# Tuning a minibinder against a But2 domain protein

The starting design is a 70-residue minibinder that meets its target with three strands and a loop. The target is the Ubiquitin 3 binding protein But2 C-terminal domain-containing protein from Xylariales, possibly just one domain of it.

Target: MFRAGGMSRTAALSMLLAWTASAVPNVTVEPLVDSCASYPNYDDSTGQAGPWSAIADSTDTDVDGFGFVPVYASPVGDGARWGFITIPTKPPAKEVSMRCANGALQAQLDMRSLGIRWQDLVAAGTSNEAAFGFGFPDLPDPNRRLEPYAHVDLNGVRQPGVFVGSENVTTWGFNYQNNKEAGEYYFLRLLTPGSENPATGRPLNDGEFTGFIKIRD

Starting binder: MIKFRLELKDIDFDALNLEPDHEYIFTFTLYPFPNEKDPNKVNVGILTSAYDLDTGRTKRYPQEVELPIL

A model of the two together, with the target as the first chain:
């Protein structure tokens, strides 16, 4: 038996074993209408949906169900300009609120001297490091718009939730980081075609695991 | 066109917690932003990615530095 994380009955072969990579559930990714109406708690009088949280989902690790937190790239004395939206290594005390407005997935962030602002979320345009974040210029390549998706299982049953991705991909790579100032977190990158590690040609970096961004209403 | 000089001393390698006996391949992605306070300067976002040849793991650190426009 083999199976993710020591599965055991049909049998045999439990291992698996040198890897820490997660098993990705067998789902079909189906695009929803690319509008705020596809997100939970849509209010047609405002054209907005939310606010709600997003969570890490289907990682087969203890971060499943954790909400997101920012890692700011700008210096602490300044107005924030850009950064990443990450998964912490412990349950966050205060996770980011998100919404859809003007057709864009947004996060409410403390932009320091600029005040609390709703910022558009993107997957950055870098081909192999399409980071989940905010404030990126469209350079060197345009950022990827984030879109709502459904997941449908092998039996054709739509799974609960709305999943975030781009280009018909909802699978994200979660990369452990330990920075001296930002501390420990998982950096997320969208696993599109062309996202392979440029040094190895492999789809994942060593120690990287896969999972979804799921909107939690 | 905005010209600026980025030197290795502008990159906070210490923030990456690099292993001292390991070999790395570095990739730097630069994001220029206007400096709202000083038109003779640019704020350069830097995403440093360090691929560890000994473990296969990638370390990443985002930072931003203020540099003179040349």

Binder Tyr31, Phe33, Leu47 and Pro62 cover a hydrophobic patch around target Trp82, Phe84, Phe136 and Pro137, while the binder's third strand supplies hydrogen bonds.

All structures and effects on binding here are computational calls, not measurements. Each variant is compared with the baseline, the best design so far.

## Ile25Glu

Binder Ile25, in the first strand, has no stable target contact. What's the likely effect of glutamate here?

Prediction: Likely no real change, so the baseline stays. Glu25 finds no stable partner either.

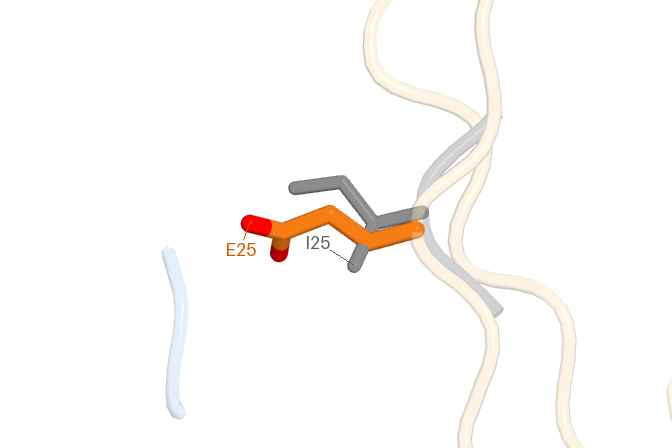
Ile25Glu, with the old side chain gray and the new orange; target residues, blue in other close-ups, are too distant to appear. These views use one predicted model apiece and draw its polar contacts as dashes; the discussion ignores those that don't recur across predictions.

## Phe33Met and Pro62Ser

Binder Phe33 rests against target Arg81, Trp82 and Pro137, and binder Pro62 against target Ala73, Trp82 and Phe84. Is this variant worth synthesizing for tighter binding?

Prediction: No, it is expected to bind far worse and is dropped. The binder cannot be placed reliably. Removing both rings probably undermines packing around target Trp82, though neither substitution is isolated.

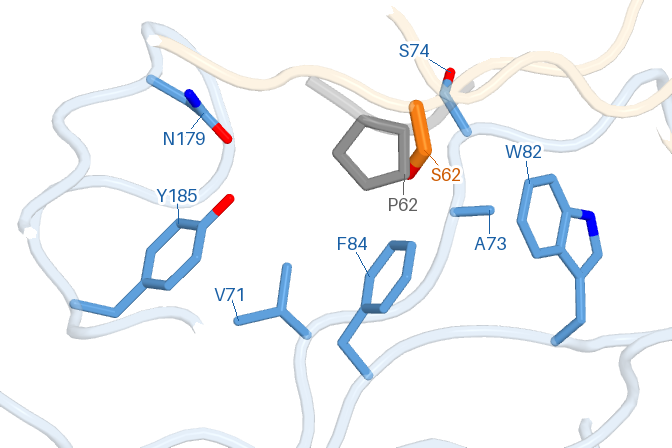
Pro62Ser near target Ala73, Trp82 and Phe84.

## Ala15Thr and Gly56Thr

Binder Ala15, in a loop, and Gly56, in the third strand, form backbone hydrogen bonds with target Lys180 and Asp206, respectively. What do two threonines do to the strength of the complex?

Prediction: They weaken the modelled complex and are discarded. Both positions still bond to their partners, and Thr56 adds contacts with target Thr200 and Arg202, so the contacts don't explain the loss.

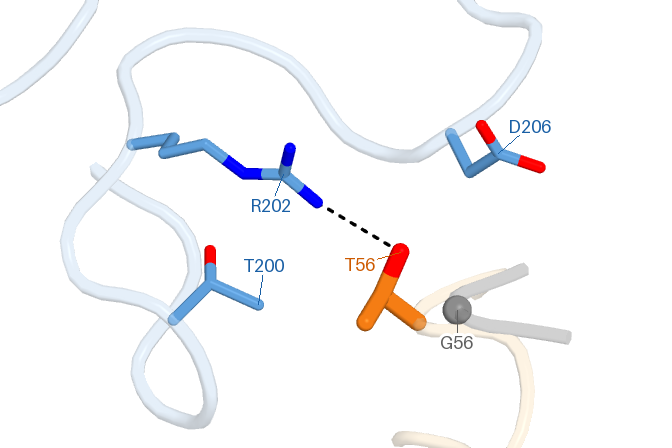
Gly56Thr beside target Thr200, Arg202 and Asp206.

## Ala15Pro and Ile46Arg

Binder Ala15 bonds to the backbone of target Lys180, while Ile46, in the second strand, grazes target Trp82. What's the likely effect of this pair?

Prediction: A large expected loss, with no dependable binding arrangement; the baseline stays. Proline may distort the loop, or arginine may suit the hydrophobic surroundings poorly.

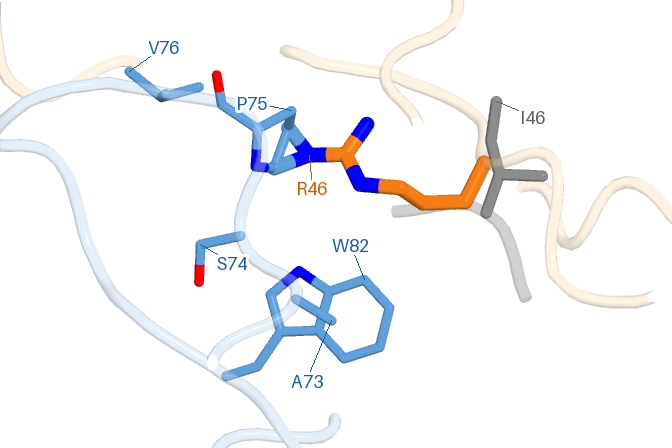
Ile46Arg near target Pro75, Val76 and Trp82.

## Thr27Lys

Binder Thr27, in the first strand, makes no lasting target contact. Is a lysine variant worth making?

Prediction: Yes, predicted binding improves, and this becomes the baseline. Lys27 hydrogen-bonds to target Thr126 and Asn128 and lies against target Glu129. Its length apparently reaches a polar, acidic patch that threonine cannot.

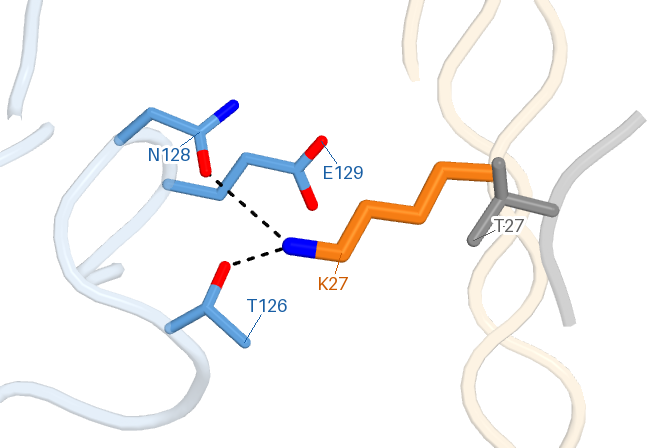
Thr27Lys with target Thr126, Asn128 and Glu129.

## Gly45Val

Binder Gly45, in the second strand, only brushes target Trp82. What does valine do to the complex?

Prediction: It greatly weakens computed binding and is dropped. No reliable placement emerges. A branched side chain may crowd target Trp82 or strain the binder's backbone.

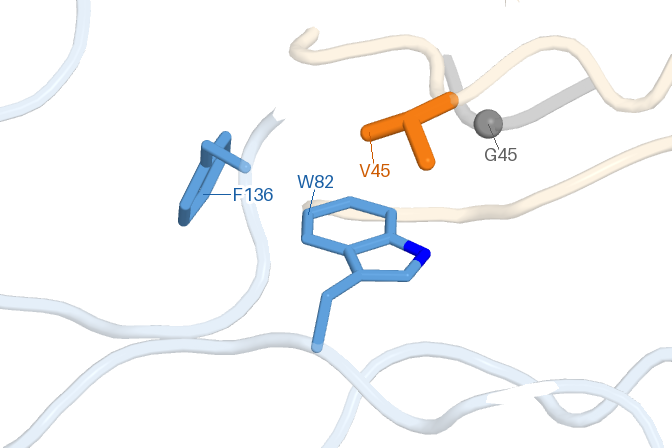
Gly45Val beside target Trp82 and Phe136.

## Asp54Glu

Binder Asp54 sits in a loop without a regular target partner. What's the likely effect of lengthening it?

Prediction: Likely no real change, and the baseline stands. Glu54 keeps the charge and likewise stays unengaged.

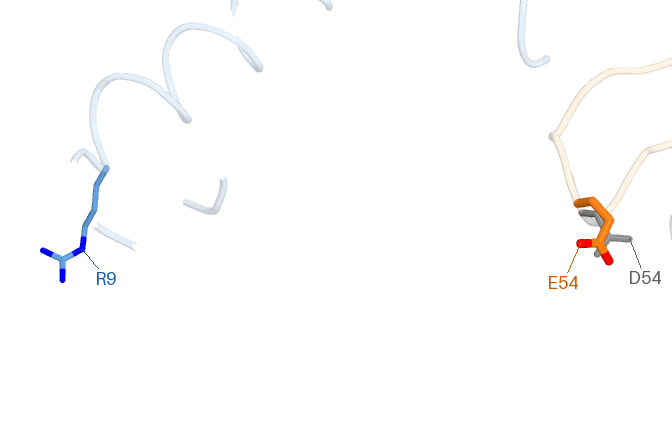
Asp54Glu with target Arg9.

## Arg57Lys and Tyr61Glu

In the binder's third strand, Arg57 forms a salt bridge with target Asp206, and Tyr61 leans on target Asn179. Is this variant worth synthesizing?

Prediction: Yes, tighter binding is expected, and both substitutions carry forward. Lys57 touches target Asp206 without the salt bridge, while Glu61 gains a hydrogen bond to target Asn179. That bond may help, but the contributions cannot be separated.

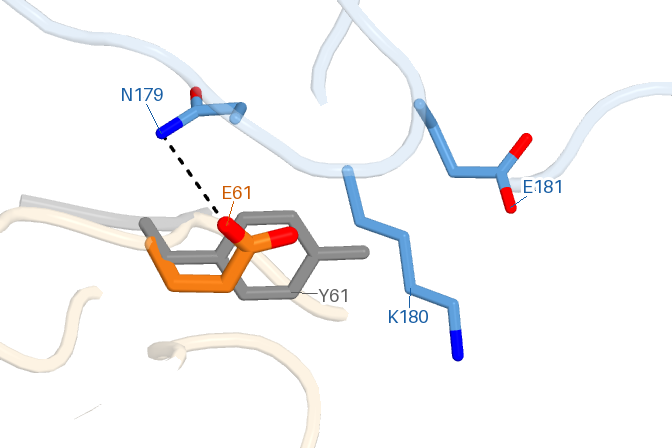
Tyr61Glu near target Asn179, Lys180 and Glu181.

## Leu47Met and Glu61Lys

Binder Leu47 contacts target Trp82 and Phe84, and binder Glu61 hydrogen-bonds to target Asn179. What do these substitutions do to the complex's strength?

Prediction: They are expected to weaken it and are not kept. Met47 loses target Trp82, and Lys61 loses the hydrogen bond; either could be responsible.

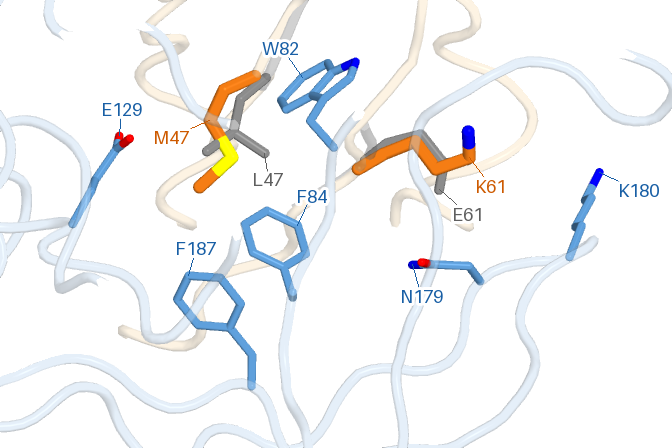
Leu47Met and Glu61Lys with target Trp82, Phe84 and Asn179.

## Ala15Gly and Tyr31Arg

Binder Ala15 now just skims target Lys180, while binder Tyr31 nestles among target Trp82, Phe136, Pro137, Leu139 and Pro140. What's the likely effect of replacing both?

Prediction: A large computed loss, so the baseline stays. Gly15 remains peripheral. Arg31 bonds to the backbone of target Gly135 but abandons target Trp82, Leu139 and Pro140. Lost aromatic packing is a plausible cause, though a looser loop could contribute.

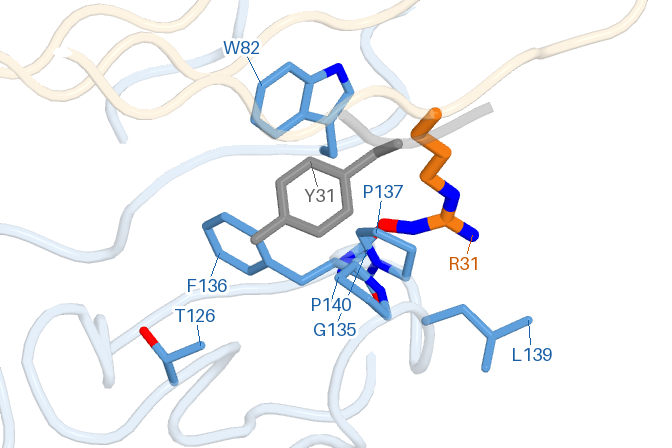
Tyr31Arg among target Trp82, Gly135, Phe136 and Pro137.

## Glu64Arg

Binder Glu64, in the third strand, hydrogen-bonds to target Ser74 and Trp82 and pairs with the charge of target Arg81. Is the arginine variant worth making?

Prediction: No, it is expected to bind far worse and is discarded. Arg64 bonds to the backbone of target Pro75, which apparently cannot make up for losing those hydrogen bonds and the salt bridge.

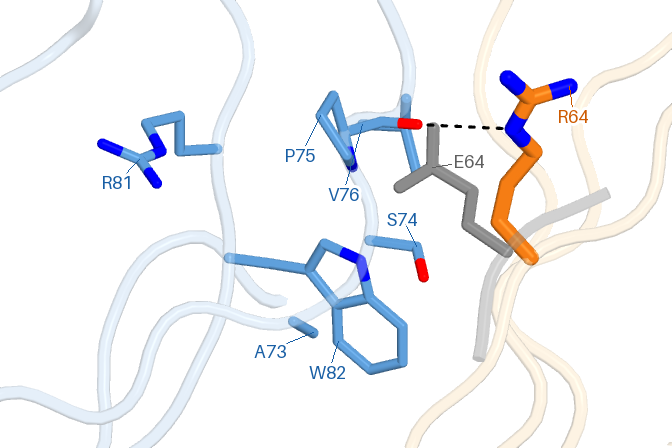
Glu64Arg near target Ser74, Pro75, Arg81 and Trp82.

## Leu47Phe and Arg60Tyr

Binder Leu47 touches target Trp82 and Phe84. Binder Arg60 forms a salt bridge with target Glu129 and contacts target Asn175 and Phe187, but lies near the target's positive Arg189. What do two aromatic rings do to the complex?

Prediction: They strengthen the modelled complex and join the baseline. Phe47 additionally reaches target Glu129, Ala131 and Phe136. Tyr60 fits against target Phe84, Asn175 and Phe187 and hydrogen-bonds to target Asn205. Binder Lys27 gains salt bridges to target Glu129 and Asp141. Fuller packing and less repulsion may both help; neither substitution is tested alone.

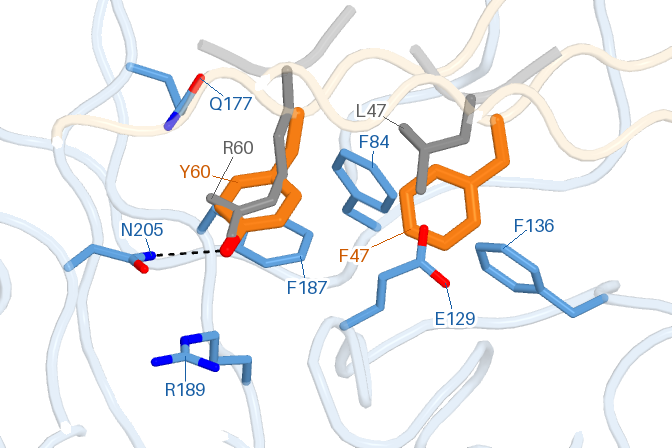
Arg60Tyr and Leu47Phe among target Phe84, Glu129, Phe136, Phe187 and Asn205.

## Asp14Glu and Ile25Val

Binder Asp14, in a loop, grazes target Lys180, and binder Ile25 now rests on target Ala199. What's the likely effect of this pair?

Prediction: Likely no real change; neither is kept. Glu14 gains a salt bridge to target Lys180 while Val25 loses its contact. The effects may be small or may cancel.

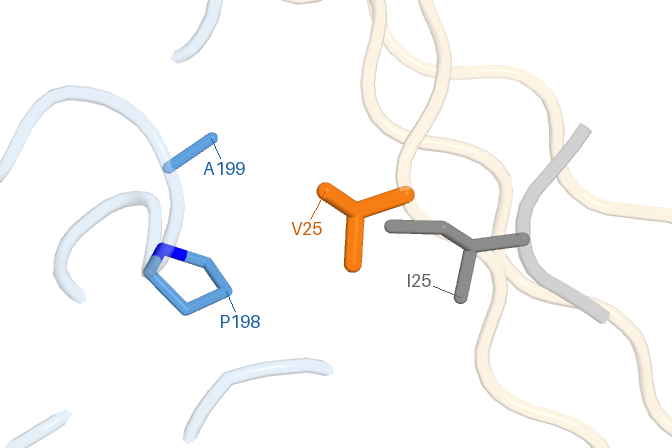
Ile25Val beside target Pro198 and Ala199.

## Phe47Ser and Glu64Ile

Binder Phe47 sits among target Trp82, Phe84 and Phe136, while binder Glu64 touches target Ala80 and bonds to target Ser74 and Trp82. Is this variant worth synthesizing?

Prediction: No, predicted binding falls sharply, and the baseline stands. Ser47 retains only target Trp82. Ile64 keeps the backbone bond to target Ser74 but loses the bond to target Trp82. Both losses plausibly matter.

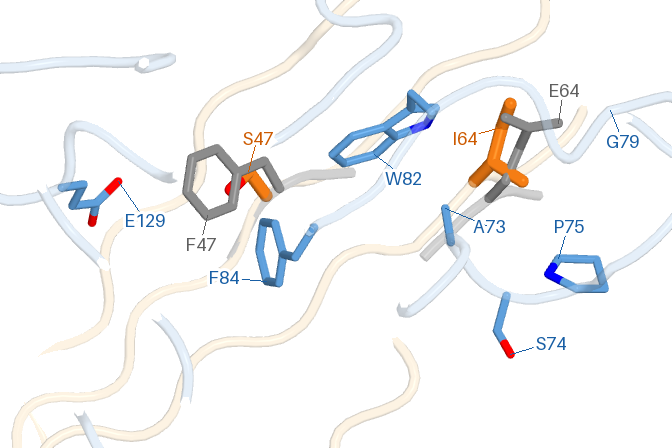
Phe47Ser and Glu64Ile with target Ser74, Trp82 and Phe84.

## Tyr31Phe and Glu61Tyr

Binder Tyr31 lies against target Trp82, Phe136 and Pro137, and binder Glu61 bonds to target Asn179. What do these substitutions do to the complex's strength?

Prediction: Nothing notable is expected, so the baseline stays. Phe31 keeps the same partners, suggesting that the ring matters more than the hydroxyl. Tyr61 trades the hydrogen bond for packing, so glutamate seems dispensable here.

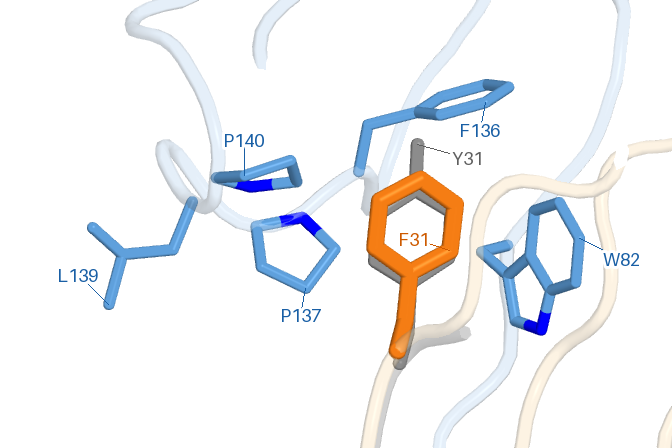
Tyr31Phe beside target Trp82, Phe136 and Pro137.

## Glu64Gln

Binder Glu64 hydrogen-bonds to target Trp82 and the backbone of target Ser74. What's the likely effect of removing its charge?

Prediction: Likely no real change, and glutamate stays. Gln64 preserves both bonds and adds one to the backbone of target Gly79, suggesting that hydrogen bonding matters more than negative charge.

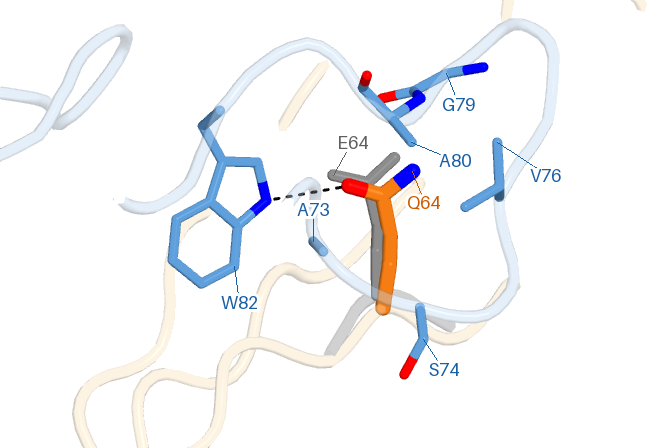
Glu64Gln near target Ser74, Gly79 and Trp82.

## What this target wants

The best design carries Thr27Lys, Leu47Phe, Arg57Lys, Arg60Tyr and Tyr61Glu. It is predicted to bind far better than the start, with a confidently modelled interface.

Final binder: MIKFRLELKDIDFDALNLEPDHEYIFKFTLYPFPNEKDPNKVNVGIFTSAYDLDTGKTKYEPQEVELPIL

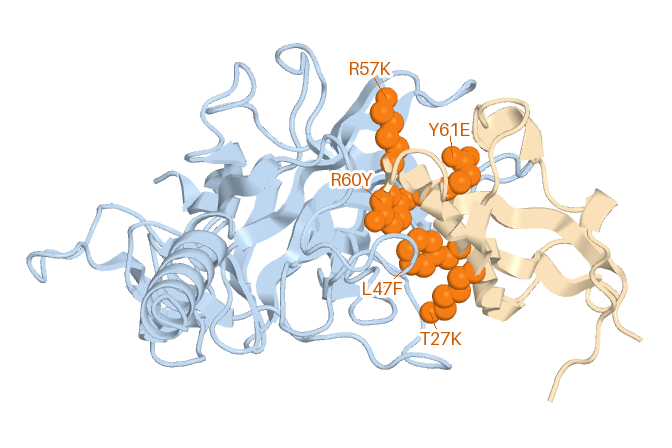
The final complex, with the target pale blue, the binder pale orange and substituted side chains as orange spheres.

The predictions favor aromatic side chains at binder positions 31, 33, 47 and 60, with proline at 62, covering target Trp82, Phe84, Phe136 and Phe187, although this evidence comes from paired substitutions. They also favor lysine at binder position 27, facing target Glu129 and Asp141, and a hydrogen-bond acceptor at 64 for target Trp82. Binder positions 14, 25 and 54 appear tolerant of the changes tried.

They argue against valine in place of binder Gly45, arginine at 64, and trading interface rings for small or charged side chains. Added contacts alone do not guarantee better predicted binding.